# A minibinder against a Chloroflexota transcriptional repressor

The binder covered a mostly helical surface of a transcriptional repressor from unclassified Chloroflexota. A hydrophobic patch bordered by arginines led to a ridge of two glutamates and a phenylalanine, with more arginines beyond. The binder's third helix lay along the patch, while its second helix and the connecting loop met the ridge and the far arginines.

Target sequence: MGAEAAANPTLAWRDVARLLRERGLRLTPQRRAVVVALSEFEGHVSAARLVERCLERDPDCVPSTVYRTLDLLEELGLVTHSHGADGHEEYHPAPTSPHAHLICRSCGARREANAAELGEFVAHLSREHGFLVDLSHLAVFGLCSRCAEG

Starting binder: REKYIEEMRALGVSEEEIEEHMRSLEELIERGELPPSNLLMHMKNYVELQRIFKEEDEREAAQ

Structure prediction before any mutation:
């Protein structure tokens, strides 16, 4: 189960125009092209592949603009990078991955728990019951620390 | 598919741009980079991005 379901980056992208404006920058056509290209791939994609994609649509695309845009998006917290299996840098949108909700029955406070935080629980259910947990539809009801303390 | 095209037209996206995006998604599927089952989700994501871009253009014009 090492494959991550691709996050849906659309919600993260709603903030891109605002975050750029906060730094005195604009969503230029070149930056928009990179955002679109990122949204087309499922999961991780290399910067080289993104450059290829942009060139396929516009032969006048400047590769350095793609790299600078990726750096900017990472600075804004909208993408992250890692080394891929071949050692090249790969990019993906910041996690909007499925997550479970933790709900306080007393005050109604809500928290989110991701796959890493629930990994042992999910693995146990798979191993002991053959059950594949759907995190996006998982809600856990209990008491938050404030309410538990009284 | 027709719903996606109608939404794109309402946003003012050209027919050529719509076809180019559809072709690009089909190419990704052929290369194994996009699961065919996710095609509709990616079409909807593109519509949302175009909506975001249009709203930003309108905001800038109003300034």
């Amino acid at each position: 189960m090492g494959a991550e379901a691709a996050a849906n980056p659309t919600l993260a992208w709603r903030d891109v125009a605002r975050l750029l404006r906060e730094r005195g920058l604009r969503l230029t056509p070149q930056r928009r092209a990179v955002v679109v290209a990122l949204s087309e791939f499922e999961g991780h994609v290399s910067a080289a592949r993104l450059v290829e994609r942009c060139l396929e649509r516009d032969p006048d695309c400047v590769p350095s603009t793609v790299y600078r845009t990726l750096d900017l998006l990472e600075e804004l917290g909208l993408v992250t990078h890692s080394h891929g299996a071949d050692g090249h840098e790969e990019y993906h949108p910041a996690p909007t991955s499925p997550h479970a909700h933790l709900i306080c029955r007393s005050c109604g406070a809500r928290r989110e728990a991701n796959a890493a935080e629930l990994g042992e629980f999910v693995a146990h259910l798979s191993r002991e019951h053959g059950f594949l947990v759907d995190l996006s539809h998982l809600a856990v009801f209990g008491l938050c620390s404030r309410c538990a303390e009284g | 598919r027709e719903k996606y095209i109608e939404e794109m037209r309402a946003l003012g996206v050209s027919e050529e741009e719509i076809e180019e995006h559809m072709r690009s998604l089909e190419e990704l599927i052929e290369r194994g980079e996009l699961p065919p089952s996710n095609l509709l989700m990616h079409m909807k994501n593109y519509v949302e991005l175009q909506r975001i871009f249009k709203e930003e253009d309108e905001r800038e014009a109003a300034q």

Nothing here was measured: the structures and effects on binding are a prediction model's guesses, presumably sensible ones. Each round edited the parent sequence, meaning the best binder up to that point.

## The second helix and the long face of the third

Round 1 changed glutamate 20 to proline, leucine 28 to phenylalanine and arginine 31 to glutamate. Glu20 had grazed target Arg57, Leu28 had rested on target Glu40 and Phe41, and Arg31 had sat near target Arg49. Predicted affinity stayed about level. Phe28 kept leucine's partners, Pro20 brushed target Arg53, and Glu31 found no steady partner. Binder His21 gained hydrogen bonds while other contacts lapsed, perhaps an even trade.

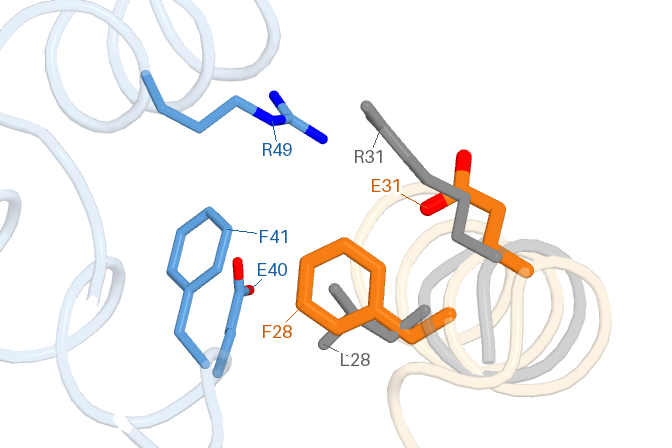
Leucine 28 to phenylalanine and arginine 31 to glutamate near target Glu40, Phe41 and Arg49, with the old binder overlaid on the new pose (old side chains gray, new orange, target blue). These views use one predicted model apiece and draw its polar contacts as dashes; a bond that most other predictions lack is treated as absent in the text.

Round 2 changed glutamate 27 to lysine, asparagine 45 to proline and phenylalanine 53 to tryptophan. Glu27 had formed a salt bridge with target Arg53, Asn45 had hydrogen-bonded to target Thr10, and Phe53 had nestled against target Leu27, Arg32 and Val36. Predicted affinity decreased sharply, and the binder could not be placed reliably. A reversed charge, a proline within a helix and a larger ring were all plausible causes.

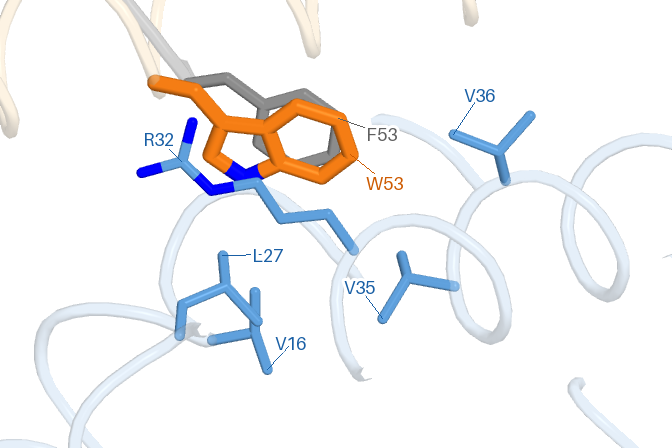
Phenylalanine 53 to tryptophan, among target Leu27, Arg32 and Val36.

Round 3 combined glutamate 33 to threonine, glutamate 56 to isoleucine and glutamate 60 to lysine. These glutamates had paired with target Arg49, Arg21 and Arg26, respectively. Predicted affinity decreased. The pose was uncertain, but giving up these salt bridges together probably spoiled the charge match with the target.

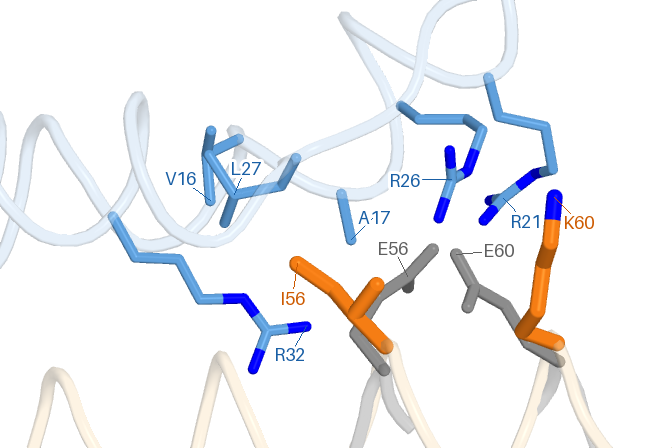
Glutamate 56 to isoleucine and glutamate 60 to lysine, near target Ala17, Arg21 and Arg26.

In round 4 the edits were glutamate 20 to alanine, phenylalanine 53 to leucine and arginine 59 to glutamate. Glu20 had been peripheral, Phe53 had covered the hydrophobic patch, and Arg59 had leaned on target Arg21 despite their like charges. A decrease in predicted affinity followed, with no dependable pose. Leucine may have filled the ring's space poorly, though its effect was not isolated.

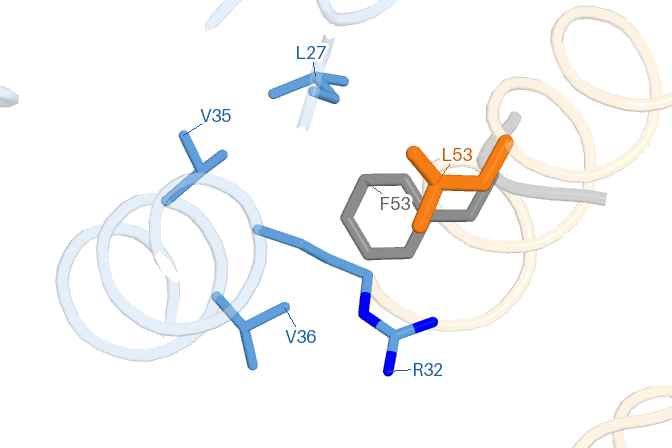
Phenylalanine 53 to leucine, beside target Leu27, Arg32, Val35 and Val36.

Round 5 changed only arginine 59 to isoleucine, removing the positive charge beside target Arg21. Predicted affinity hardly moved. Ile59 still lay against that arginine, suggesting that the repulsion had cost little.

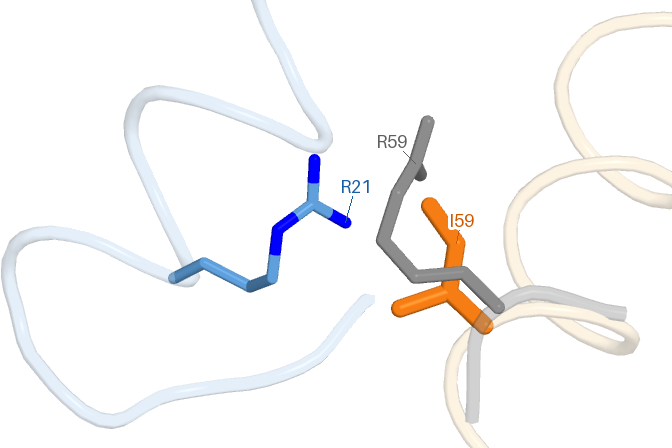
Arginine 59 to isoleucine, next to target Arg21.

## The central contacts and their flanks

Round 6 brought histidine 42 to tyrosine, phenylalanine 53 to isoleucine and arginine 59 to alanine. His42 had touched target Glu40 and hydrogen-bonded to the target's Glu42 and Ser39 backbone; Phe53 had lain on the patch and Arg59 on target Arg21. There was a large decrease in predicted affinity, and no trustworthy placement. Tyrosine may have been too long for histidine's bonds, and isoleucine a poor substitute for the ring.

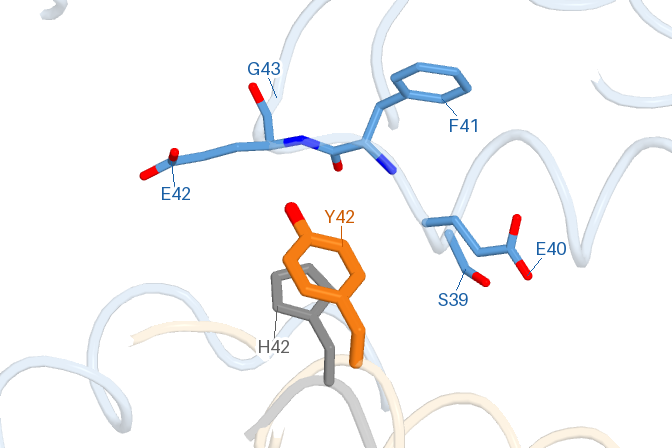
Histidine 42 to tyrosine, along target Ser39 through Gly43.

Round 7 changed asparagine 45 to leucine, replacing a hydrogen-bond partner of target Thr10. Predicted affinity was essentially unchanged. Leu45 settled against target Thr10 and Ser39, so packing apparently made up for the bond.

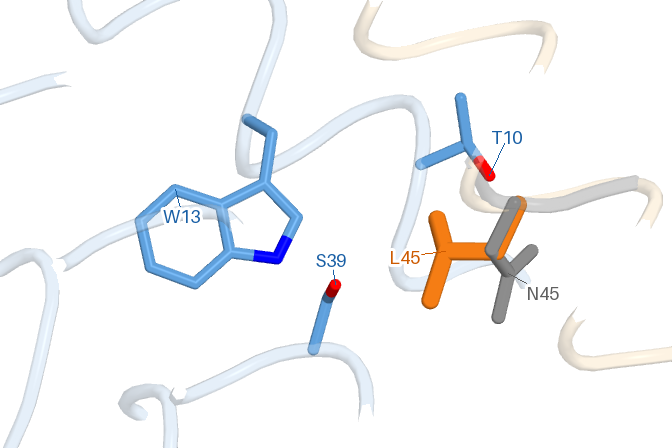
Asparagine 45 to leucine near target Thr10, Trp13 and Ser39, with the old binder overlaid on the new pose.

Round 8 joined leucine 28 to tryptophan with proline 35 to glutamate and arginine 59 to glutamine. Leu28 had contacted target Glu40 and Phe41, Pro35 target Glu42, and Arg59 target Arg21. The edits left predicted affinity about the same. Trp28 lay on target Glu40 and Arg53, while Glu35 and Gln59 only skimmed the old partners. Target Arg53 switched its salt bridge from binder Glu27 to Glu33, possibly balancing the losses.

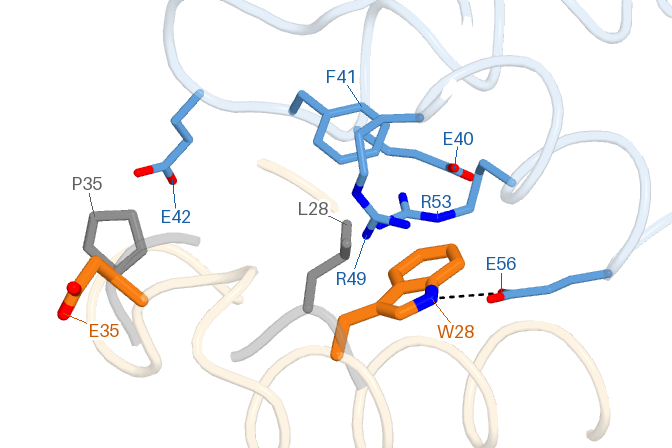
Leucine 28 to tryptophan and proline 35 to glutamate, around target Glu40, Phe41, Glu42 and Arg53.

Round 9 changed leucine 49 to proline, glutamate 56 to aspartate and aspartate 57 to leucine. Leu49 had sat among target Trp13, Val35 and Val36, while Glu56 and Asp57 had paired with target Arg21 and Arg32. Predicted affinity decreased steeply, and the pose was unresolved. Proline probably disturbed the helix, although shortening one acid and removing the other could also have mattered.

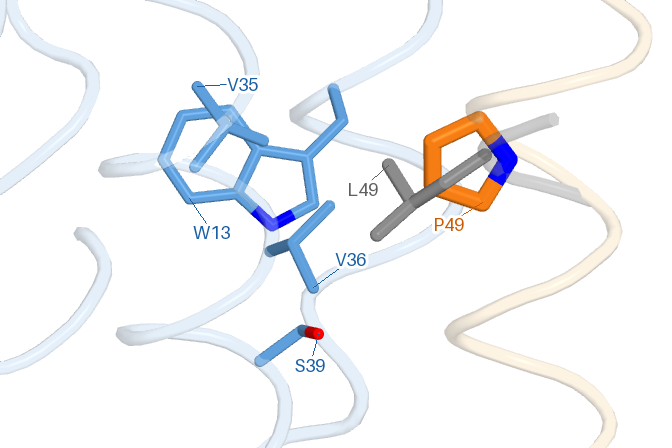
Leucine 49 to proline near target Trp13, Val35 and Val36, with the variant overlaid on the earlier pose.

Round 10 tried glutamate 33 to serine, leucine 34 to phenylalanine and leucine 49 to methionine. Glu33 had met target Phe41 and Arg49, Leu34 had grazed target Glu40 and Glu42, and Leu49 had occupied the patch. Predicted affinity held steady. Ser33 lost the salt bridge, Phe34 rested on target Glu42, and Met49 kept leucine's partners while adding target Ser39. A flexible hydrophobic chain seemed acceptable there.

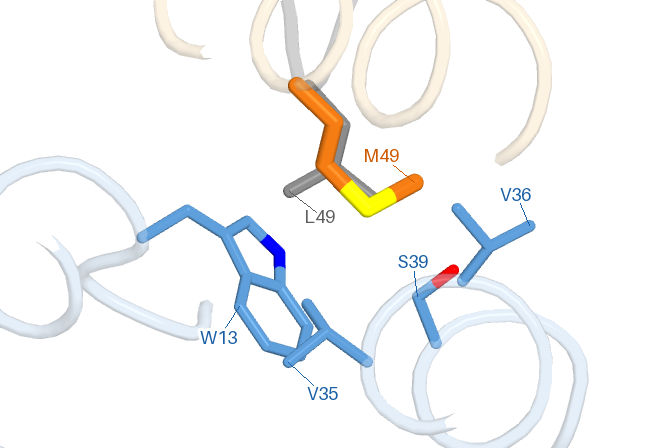
Leucine 49 to methionine, among target Trp13, Val35, Val36 and Ser39.

Round 11 changed glutamate 60 to arginine, reversing a charge that had paired with target Arg26. Little happened to predicted affinity. Arg60 lay against that arginine, suggesting that this salt bridge near the helix end was dispensable.

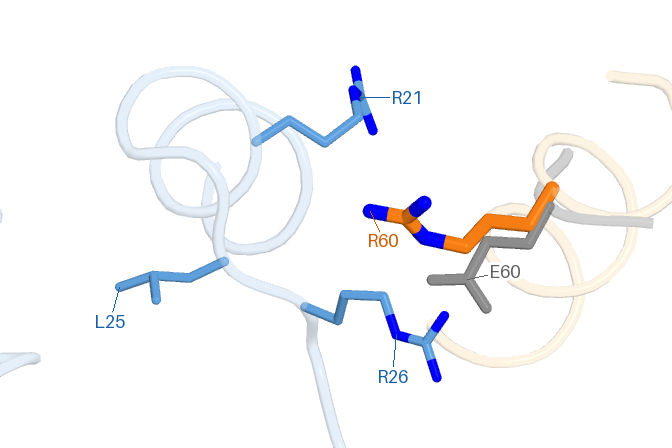
Glutamate 60 to arginine, near target Arg21, Leu25 and Arg26.

## Around the target's glutamate ridge

Round 12 changed proline 35 to histidine, where the binder's loop had rested on target Glu42. Predicted affinity remained similar. The His35 backbone hydrogen-bonded to that glutamate, and binder Leu34 also pressed on it. An exposed hydrogen bond may have gained little over bonding to water.

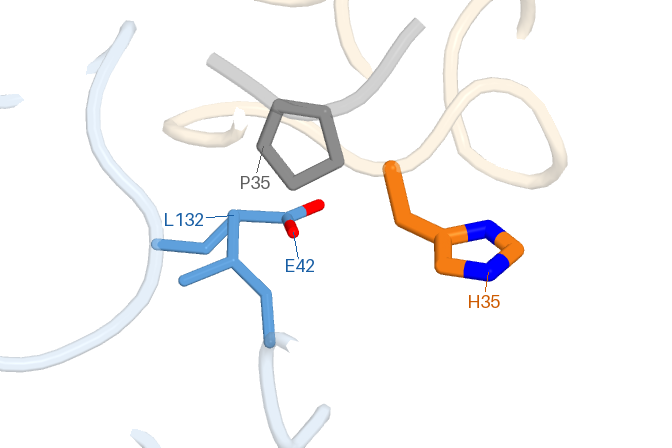
Proline 35 to histidine, with target Glu42 and Leu132.

Round 13 changed leucine 28 to isoleucine, at the contact with target Glu40 and Phe41. No appreciable shift in predicted affinity resulted. Ile28 touched the same pair, as might be expected from such similar chemistry.

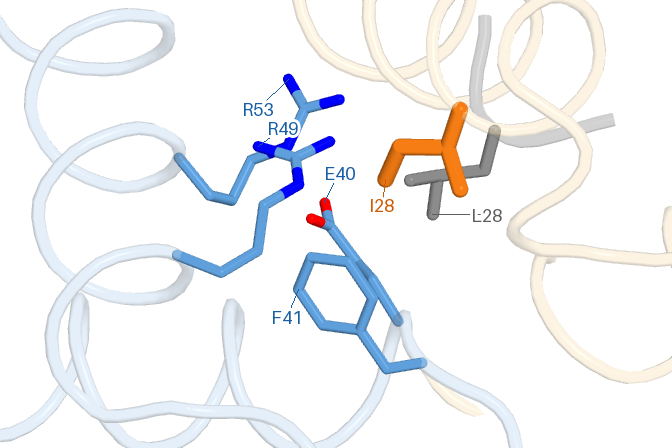
Leucine 28 to isoleucine, facing target Glu40, Phe41, Arg49 and Arg53.

Round 14 changed leucine 28 to asparagine, at that same contact with target Glu40 and Phe41. Predicted affinity increased greatly, and the variant became the parent sequence. Asn28 stayed against target Phe41 and hydrogen-bonded to the target's Glu40 backbone, Arg49 and Arg53. Nearby, binder His21 gained a bond to target Glu40, while binder Ser24 lost its bonds to target Glu40 and Arg53. A small amide both donates and accepts hydrogen bonds, so it probably satisfied polar groups that leucine, isoleucine, phenylalanine and tryptophan had merely covered.

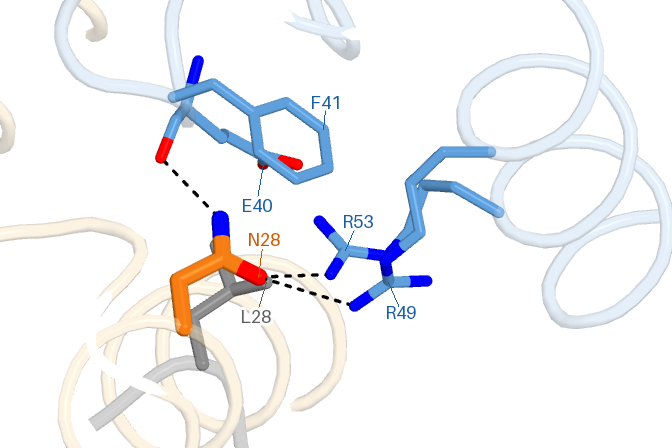
Leucine 28 to asparagine, facing target Glu40, Phe41, Arg49 and Arg53.

Round 15 combined proline 35 to arginine, histidine 42 to lysine and asparagine 45 to leucine. Pro35 had touched target Glu42, His42 had bonded to the target's Ser39 backbone and Glu42, and Asn45 to target Asn8 and Thr10. Predicted affinity increased, and all three edits were carried forward. Arg35 engaged target Glu42 through a salt bridge and a backbone hydrogen bond, Lys42 bonded to the backbone of target Ser39 and Phe41, and Leu45 lay on target Thr10 and Ser39. Binder Asn28 lost its bond to target Arg49. Positive charge beside the acidic ridge was a likely explanation, since Leu45 alone had earlier been neutral, but the contributions could not be separated.

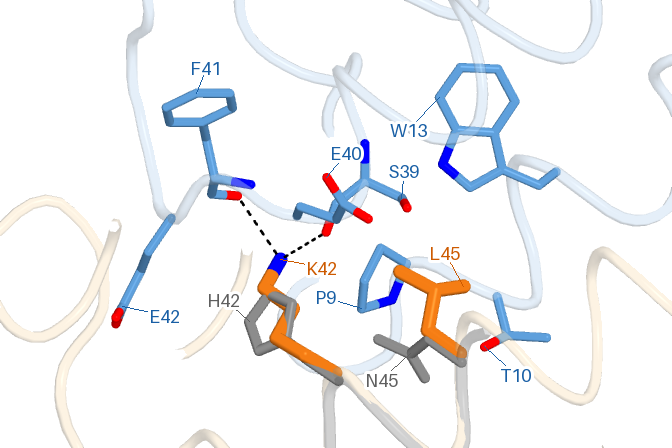
Histidine 42 to lysine and asparagine 45 to leucine, near target Thr10, Ser39, Phe41 and Glu42.

## The rim and the hydrophobic patch

Round 16 repeated glutamate 60 to arginine in the new parent sequence, where Glu60 still paired with target Arg26. Predicted affinity was again about unchanged. Arg60 sat near the like charge, reinforcing the impression of a tolerant position.

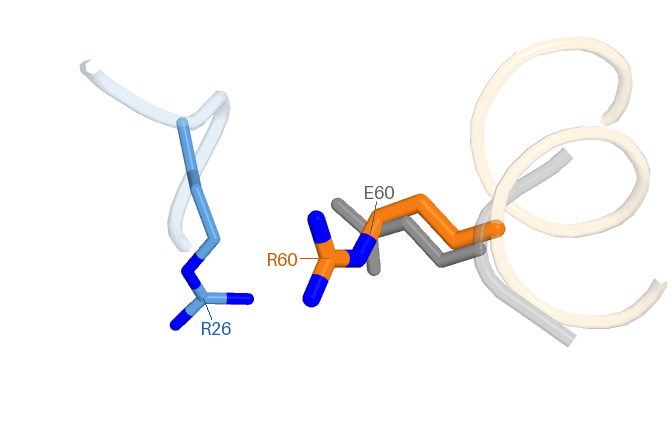
Glutamate 60 to arginine, beside target Arg26.

Round 17 changed leucine 34 to tyrosine, lysine 42 to histidine and leucine 49 to tyrosine. Leu34 had skimmed the ridge, Lys42 had bonded to the backbone of target Ser39 and Phe41, and Leu49 had contacted target Trp13 and Val35. Predicted affinity decreased markedly, with no convincing pose. Histidine had been accommodated in earlier parents, so crowding by a tyrosine, perhaps Tyr49, seemed the likelier cause.

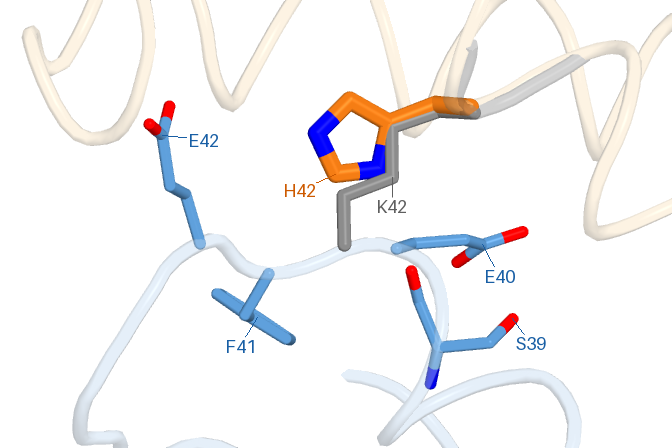
Lysine 42 to histidine along target Ser39 through Glu42, with the variant overlaid on the earlier pose.

Round 18 changed glutamate 16 to alanine, at a second-helix position with no lasting target contact. Predicted affinity stayed roughly where it was. Ala16 made no steady contact either, which probably explained the result.

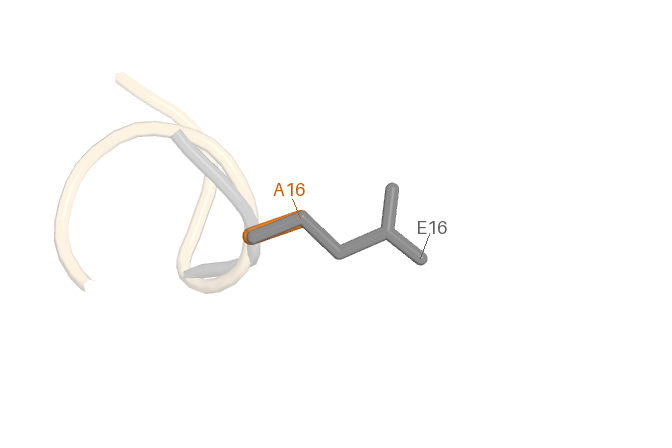
Glutamate 16 to alanine, with no target residue close enough to draw.

Round 19 changed asparagine 28 to glutamine, phenylalanine 53 to glutamate and arginine 59 to valine. Asn28 had bonded to the target's Glu40 backbone and Arg53, Phe53 had covered target Leu27, Arg32 and Val36, and Arg59 had touched target Arg21. The decrease in predicted affinity was large, and the placement doubtful. A charge on the hydrophobic patch was probably costly, and the longer amide may have overshot its partners.

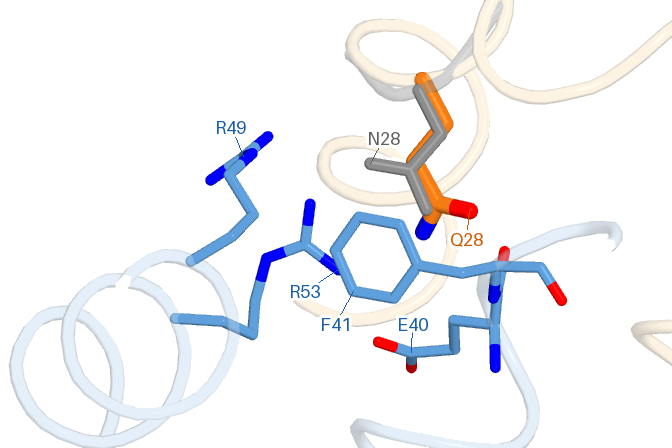
Asparagine 28 to glutamine near target Glu40, Phe41, Arg49 and Arg53, with the variant overlaid on the earlier pose.

## The whole interface

The best design came from round 15 and carried leucine 28 to asparagine, proline 35 to arginine, histidine 42 to lysine and asparagine 45 to leucine. Its interface was confidently modelled, and its predicted affinity was far above the starting binder's.

Final binder: REKYIEEMRALGVSEEEIEEHMRSLEENIERGELRPSNLLMKMKLYVELQRIFKEEDEREAAQ

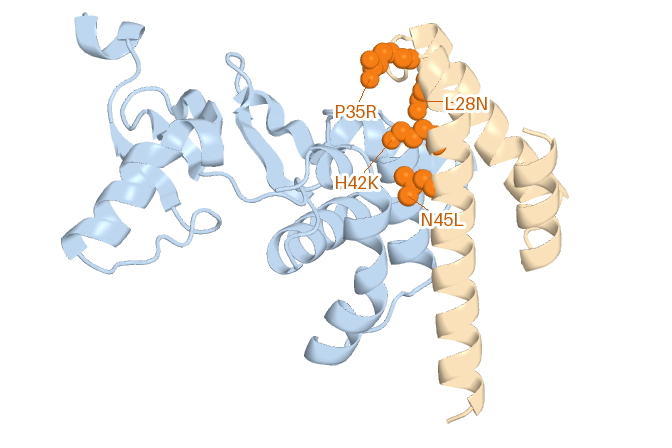
The final complex, with the target pale blue, the binder pale orange and side chains that differ from the start as orange spheres.

The predictions most clearly favored asparagine at binder position 28, where it reached the target's backbone and neighboring arginines. As a group, they also favored binder Arg35 and Lys42 at the acidic ridge with Leu45 beside target Thr10. Every well-placed design kept leucine or methionine at binder position 49 and phenylalanine at 53 on the hydrophobic patch, along with binder Glu56 and Asp57 opposite target Arg21 and Arg32, though that evidence came from combined edits. Binder positions 16, 59 and 60 tolerated change. The predictions disfavored combinations that put proline in the third helix, replaced Phe53, placed tyrosine at binder position 42 or 49, or removed several acids facing the target's arginines.